Biochemist: What is the target, and where does the binder sit?

Structural biologist: It is a YolD-like family protein from Niallia, possibly just one domain of it. The site is mostly helical and mixes acidic side chains with hydrophobic ones. All structures and outcomes here are computed rather than measured.

Biochemist: The target sequence is MRSLELDEDKWNDIDVLIHEAMEYNQLLKYSLYNNGYINTLIGRTVYIDYLNNQLRIQDEKDYIHYVSFRKLVDVERA

The starting nanobody, numbered sequentially along its chain, is QVQLVESGGGLVQPGRSLRLSCAASGYAISLYRTAWYRQAPGKQRELVASIYFLGLEFYADSVKGRFTISRDNGKNTVYLQMNSLKPEDTAVYYCNVDKNDYWGQGTQVTVSS

Structure prediction before any mutation:
């Protein structure tokens, strides 16, 4: 099983982008690693669960997705 | 206004431990990346460890497994726990937030037998 490890520069970019998007209630495109595949989710982070190391992401249909930090590969502006 | 106060440095023998503190005021540490840097005489300043807004941690290869960064949001303080110290860890240690250029006086760590 390959662990998902982002380098410092990439993780810093993701960190800053999520923080900014939360301040301005902006949509982002999240790239998520699932069993060898990359899937995308369009939404906005509405809560950070520091205890479980996961994001709560509300998609454009208002459904809430619970996304572990370890699955997060990339984040971009939507 | 942002203020950062480093403390906890000292002179220790190799193999011992120290804990550095970075007490912050003027902002909430949970909202921003905080990093520890160090600079030895005649060397460039280098990143040692970071703790991010999301709560994830980064460590330079030279300190992985020996150093741990953490934060206590209630005390608005970021810590660097330094175990198994080596003479190569001798440096002035600085904390930094949001990539600003504040490099006050730092706190001296000296590891010598």
């Amino acid at each position: 099983m390959r662990s998902l490890e982002l380098d410092e520069d990439k993780w810093n970019d993701i960190d800053v982008l999520i923080h900014e998007a939360m301040e301005y209630n902006q949509l982002l495109k999240y790239s998520l690693y699932n069993n060898g595949y990359i899937n995308t989710l369009i939404g906005r982070t509405v809560y950070i669960d520091y205890l479980n190391n996961q994001l709560r992401i509300q998609d454009e249909k208002d459904y809430i997705h619970y996304v572990s930090f370890r699955k997060l590969v990339d984040v971009e502006r939507a | 206004q942002v203020q950062l106060v480093e403390s906890g440095g000292g002179l220790v023998q190799p193999g011992r431990s120290l804990r550095l503190s970075c007490a912050a005021s003027g902002y909430a540490i949970s909202l921003y990346r905080t990093a520890w840097y160090r600079q030895a005489p005649g060397k460039q300043r280098e990143l040692v460890a970071s703790i991010y807004f999301l709560g994830l941690e980064f460590y330079a290869d030279s300190v992985k497994g020996r150093f741990t960064i953490s934060r206590d949001n209630g005390k608005n303080t970021v810590y660097l726990q330094m175990n198994s110290l080596k003479p190569e860890d001798t440096a002035v240690y600085y904390c930094n937030v949001d990539k600003n250029d504040y490099w006050g006086q730092g706190t001296q760590v000296t590891v010598s037998s």

Calling the best design so far the parent, what do Leu54Ile and Lys99Arg do together?

Structural biologist: They are predicted to be helpful, and this variant becomes the parent. In CDR2, Ile54 keeps leucine's contacts with target Asp15, Ile18, Ile48 and Phe69. In CDR3, Lys99 has no lasting partner, whereas Arg99 forms salt bridges with target Glu8 and Asp9 and rests against Asn12. Binder Ser50 also gains a hydrogen bond to Glu8. Arginine looks the likelier contributor, but neither replacement is isolated.

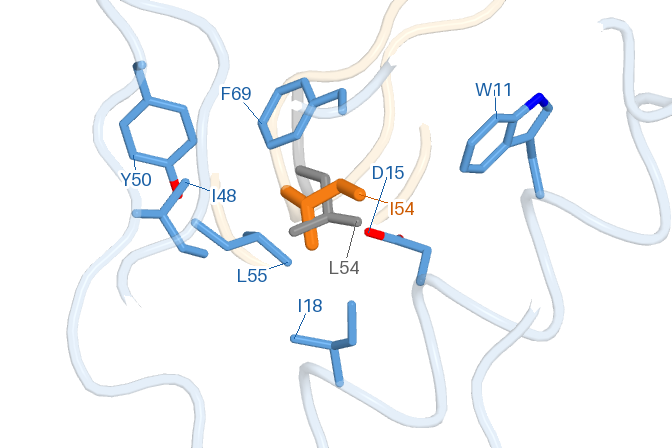
Leu54Ile, old side chain gray and new orange, with target residues including Asp15, Ile18, Ile48 and Phe69 in blue. Throughout, dashed lines are the polar contacts of just the one model drawn; the text follows the consensus of the predictions, so the two can differ.

Biochemist: What about Leu56Met in CDR2?

Structural biologist: It is predicted to stabilize the complex and is carried forward. Both side chains lie against target Trp11 and Phe69, so the contacts don't explain the gain. Flexible methionine may fit those rings better.

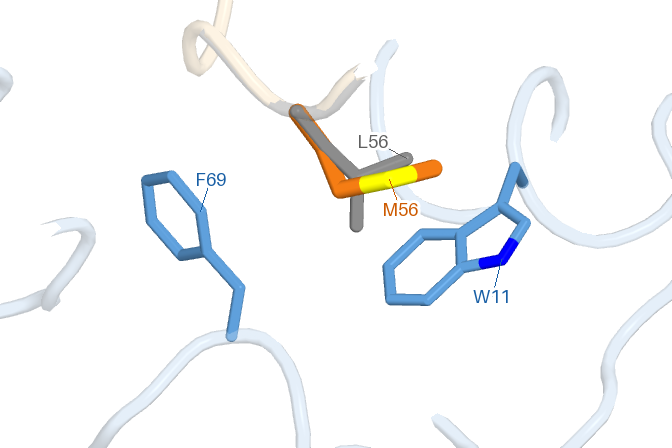
Leu56Met beside target Trp11 and Phe69.

Biochemist: And Ser50Asn, in the same loop?

Structural biologist: That is predicted to be harmful. Serine only grazes target Glu8. Asparagine hydrogen-bonds to it, but binder Tyr52 loses packing and a hydrogen bond there, and binder Leu31 loses packing against target His19. The larger side chain may disturb its neighbors.

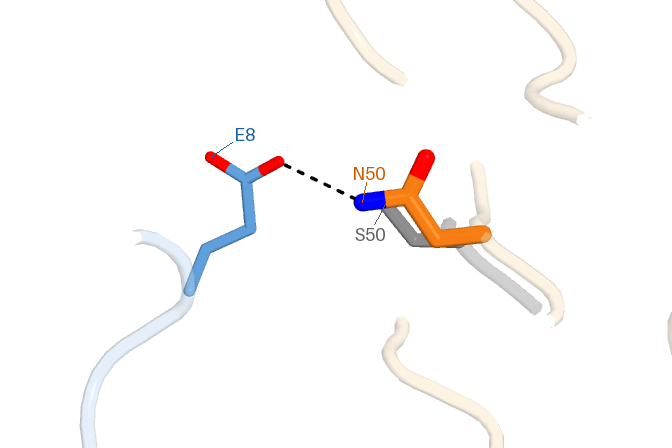
Ser50Asn beside target Glu8.

Biochemist: How do Arg33Gln in CDR1 and Gly55Ser in CDR2 fare?

Structural biologist: By the model, this variant is far less likely to bind, and it cannot be placed reliably. Glutamine lacks the charge for Arg33's salt bridge to target Glu8, while serine adds bulk where glycine skims target Tyr50 and Phe69. Either could be responsible.

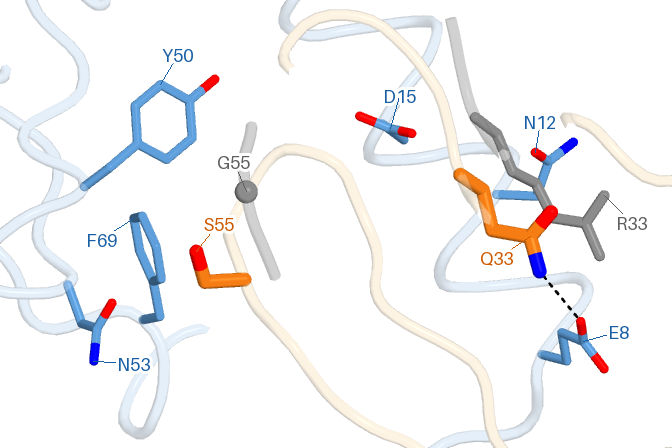
Arg33Gln and Gly55Ser with target residues including Glu8, Tyr50 and Phe69.

Biochemist: What does Tyr52Ser do?

Structural biologist: It is predicted to destabilize the complex greatly. This CDR2 tyrosine hydrogen-bonds to target Glu8 and lies across Glu8, Trp11, Asn12 and Asp15. With serine no dependable arrangement emerges, probably because it is too small to cover that surface.

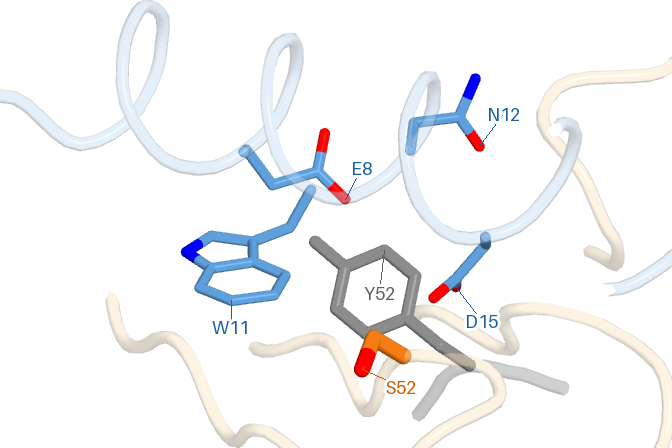
Tyr52Ser with target Glu8, Trp11, Asn12 and Asp15.

Biochemist: And Arg33Tyr?

Structural biologist: It is predicted to be very harmful. The salt bridge to target Glu8 becomes a hydrogen bond, and binder Leu47 and Tyr52 lose contacts with that glutamate. A new hydrogen bond from binder Arg99 to target Asn12 doesn't compensate, which suggests that the charge at 33 matters.

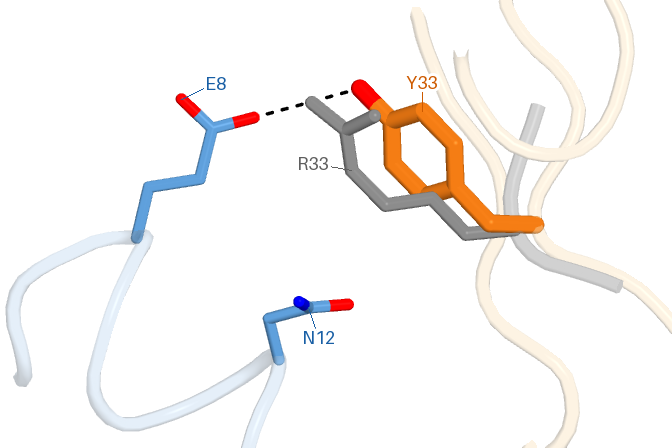
Arg33Tyr beside target Glu8 and Asn12.

Biochemist: What happens with Met56Leu and Arg99Lys, both starting residues?

Structural biologist: The model makes binding less likely, so the parent keeps Met56 and Arg99. Leucine still meets target Trp11 and Phe69, but lysine, though positive, doesn't sustain the salt bridges to target Glu8 and Asp9. The cost can't be divided between the two replacements.

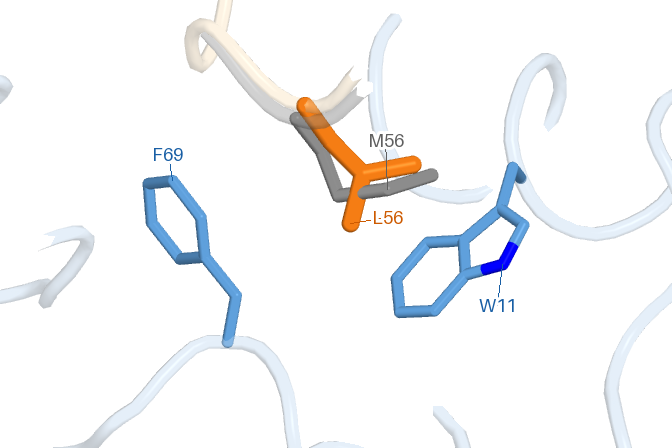
Met56Leu beside target Trp11 and Phe69.

Biochemist: What about Arg99Tyr alone?

Structural biologist: It is predicted to destabilize the complex. Both salt bridges go, and tyrosine finds no steady partner. Binder Tyr52 and Phe58 also lose packing against target Glu8 and Asp7, respectively. A neutral ring seems poorly suited to this acidic patch.

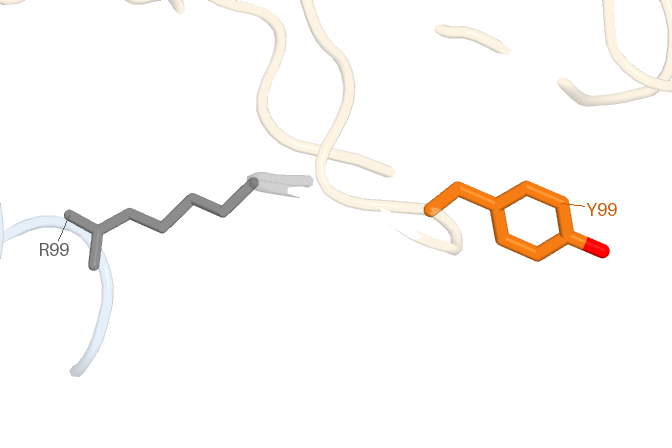
Arg99Tyr, with the old binder laid onto the new pose and no target residue close enough to draw.

Biochemist: And Phe53Leu with Arg99Leu?

Structural biologist: The pair is predicted to be very harmful, leaving no trustworthy model of the complex. In the parent, the CDR2 residue Phe53 nestles against target His19, Met22 and Ile48. This variant removes both that ring and Arg99's charge, so neither takes the blame alone.

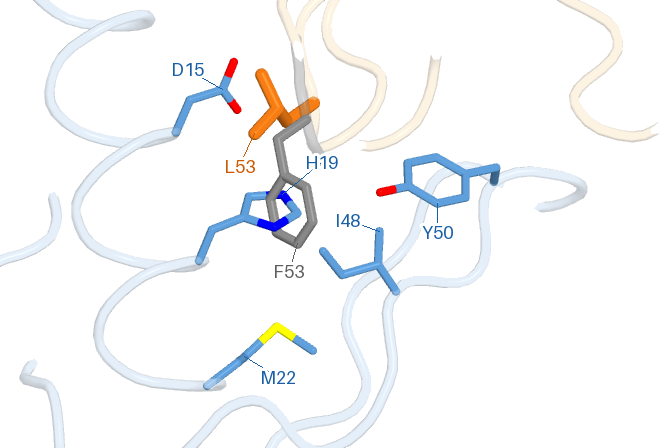
Phe53Leu with target Asp15, His19, Met22, Ile48 and Tyr50.

Biochemist: How about Tyr52Arg with Gly55Asn?

Structural biologist: Binding becomes far less likely, by the model. The ring over target Trp11 and Asn12 is gone, and position 55 gains a side chain. The nanobody's placement is too uncertain to read new contacts.

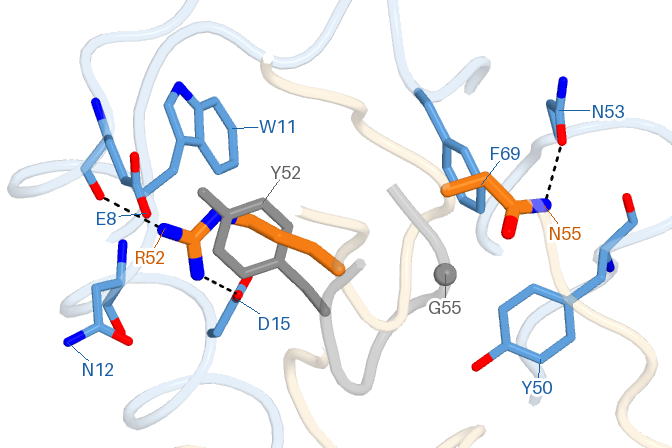
Tyr52Arg and Gly55Asn with target residues including Glu8, Trp11, Tyr50 and Phe69.

Biochemist: What does Gly55Leu do by itself?

Structural biologist: It is predicted to destabilize the complex severely, with no convincing placement. Glycine hardly contacts target Tyr50 and Phe69, but there may be little room for a side chain, or the loop may need a backbone shape that glycine adopts easily.

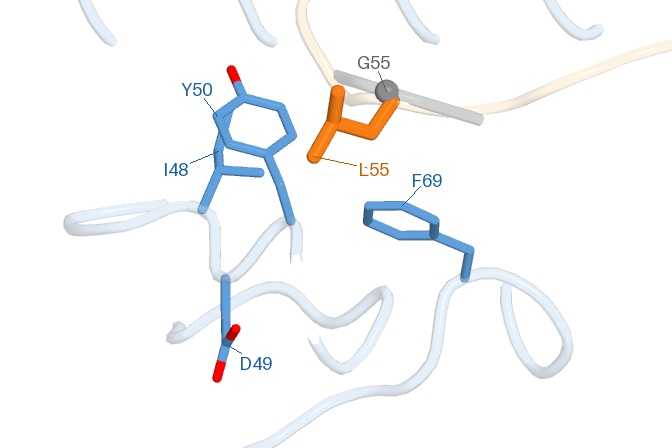
Gly55Leu laid onto the earlier design's pose, with target Ile48, Asp49, Tyr50 and Phe69.

Biochemist: And Tyr52Arg by itself?

Structural biologist: It is predicted to be harmful. Arginine makes a salt bridge to target Glu8, hydrogen-bonds to Asn12 and touches Trp11 and Asp15, yet these apparently don't make up for the ring. The loss is smaller than with Gly55Asn added, which again favors glycine at 55.

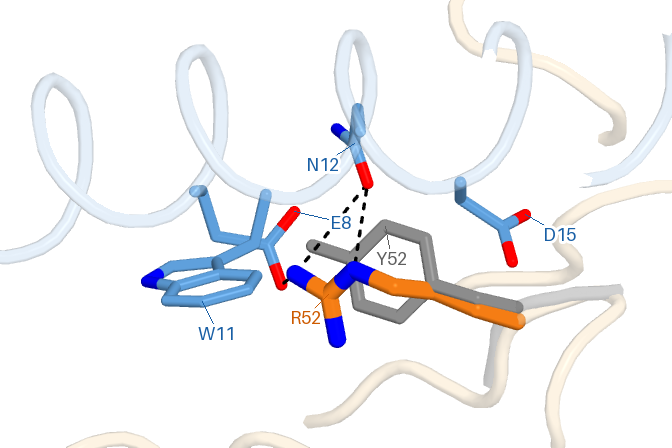
Tyr52Arg with target Glu8, Trp11, Asn12 and Asp15.

Biochemist: What about Arg99Glu?

Structural biologist: This variant is much less likely to bind, by the model. Glutamate holds no steady contact, and binder Tyr52 loses packing against target Glu8. Repulsion from Glu8 and Asp9 could explain why it costs more than tyrosine here.

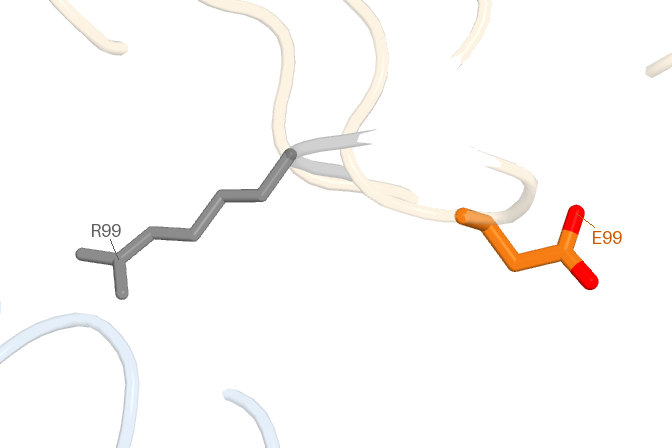
Arg99Glu, with the old binder laid onto the new pose and no target residue near enough to show.

Biochemist: And Phe53Trp with Phe58His, both in CDR2?

Structural biologist: Together they are predicted to be very harmful, and no reliable complex emerges. Tryptophan may crowd the patch around target His19 and Ile48, while histidine may weaken the packing Phe58 makes with target Asp7 and Glu8. Their effects aren't separated.

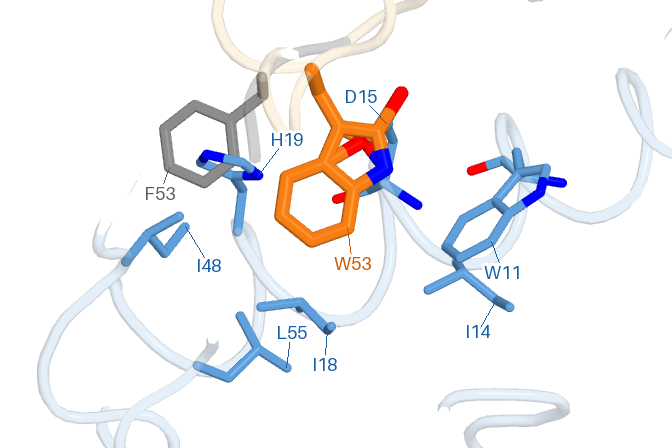
Phe53Trp with target residues including Asp15, Ile18, His19 and Ile48.

Biochemist: How does Tyr52Trp fare?

Structural biologist: It is predicted to destabilize the complex greatly. Tryptophan covers the same four target residues without tyrosine's hydrogen bonds. Binder Ile54, Phe58 and Arg99 lose packing against target Ile48, Asp7 and Asp9, respectively, suggesting that the bigger ring shifts the interface.

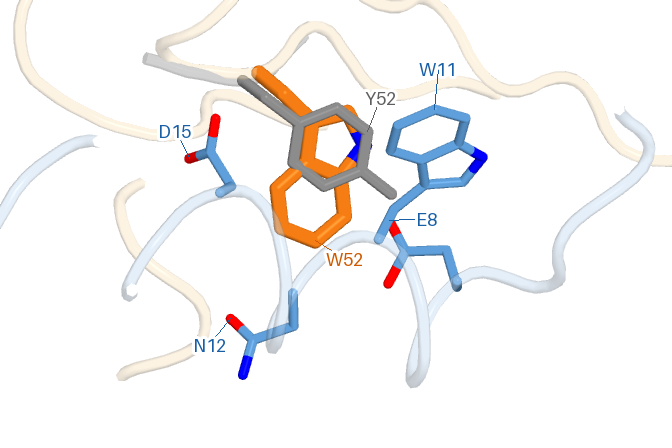
Tyr52Trp with target Glu8, Trp11, Asn12 and Asp15.

Biochemist: What about the binder's Ser50Tyr?

Structural biologist: By the model, it is far less likely to bind, and its position on the target is unresolved. As with asparagine, the space beside target Glu8 may be too tight for something larger than serine.

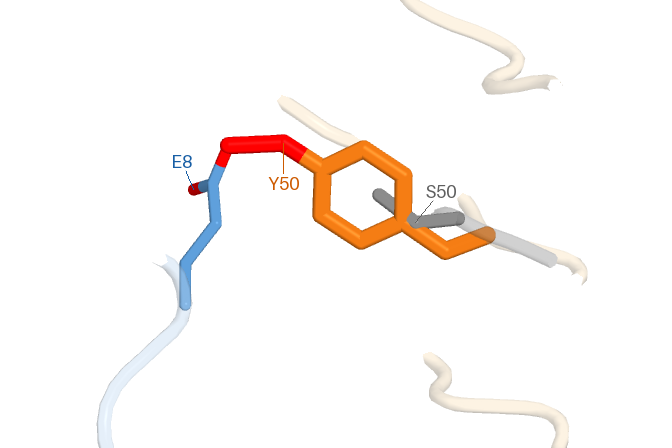
Ser50Tyr beside target Glu8.

Biochemist: And Phe53Asn?

Structural biologist: It is predicted to be very harmful, with no credible bound arrangement. Phe53's hydrogen bonds to target Asp15 and Tyr50 use its backbone, which asparagine also has. The likelier loss is the ring's packing against target His19, Met22 and Ile48.

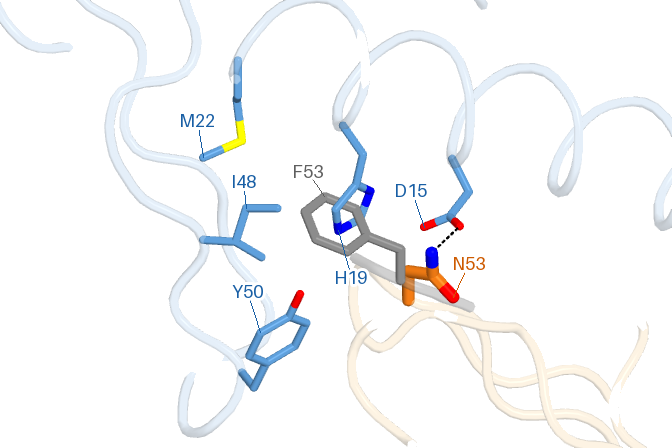
Phe53Asn with target Asp15, His19, Met22, Ile48 and Tyr50.

Biochemist: What does Tyr52Phe do?

Structural biologist: It is predicted to be very helpful and is kept. Phenylalanine gives up the hydrogen bonds to target Glu8 but still covers Glu8, Trp11, Asn12 and Asp15, and binder Ser50 now packs against Glu8. The six-membered ring seems to be what fits, while the hydroxyl may crowd the site or cost more to bury than its bonds repay.

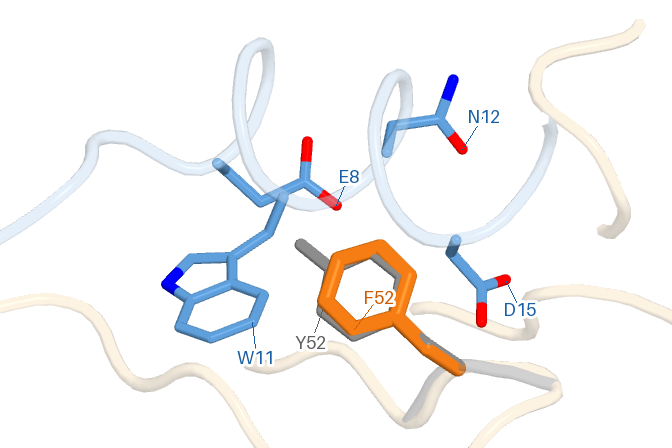
Tyr52Phe with target Glu8, Trp11, Asn12 and Asp15.

Biochemist: Which design comes out best overall?

Structural biologist: The one with Tyr52Phe, Leu54Ile, Leu56Met and Lys99Arg. By the model, it is far more likely to bind than the start, and its interface is confidently predicted. Its sequence is QVQLVESGGGLVQPGRSLRLSCAASGYAISLYRTAWYRQAPGKQRELVASIFFIGMEFYADSVKGRFTISRDNGKNTVYLQMNSLKPEDTAVYYCNVDRNDYWGQGTQVTVSS

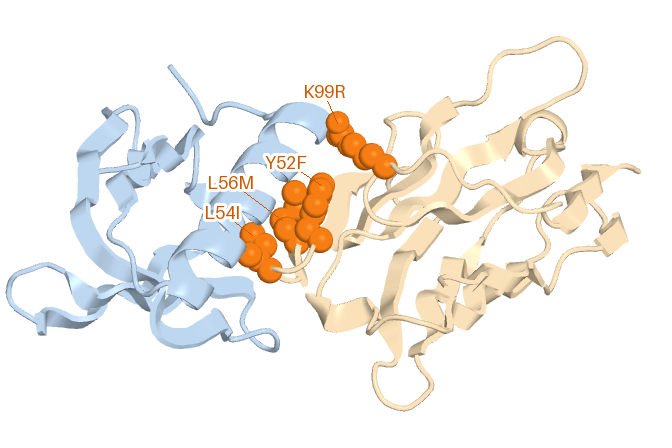
The whole final complex, target pale blue and binder pale orange, with side chains that differ from the start as orange spheres.

Biochemist: So what does this target want from a binder?

Structural biologist: The predictions favor arginines at binder positions 33 and 99, both pairing with target Glu8 and the latter also with Asp9. They also favor a hydrophobic CDR2: Phe52 across target Trp11 and its neighbors, Phe53 against target His19, Met22 and Ile48, and Met56 against target Trp11 and Phe69. Binder Ile54 meets target Ile18, Ile48 and Phe69, though its advantage over leucine is unproven.

Binder Ser50 and Gly55 appear best left small. The predictions disfavor neutral or acidic replacements at 99, losing the charge at 33, a small polar residue at 53, and a small, charged or oversized one at 52. An extra hydrogen bond or salt bridge need not help if it comes at the expense of fit.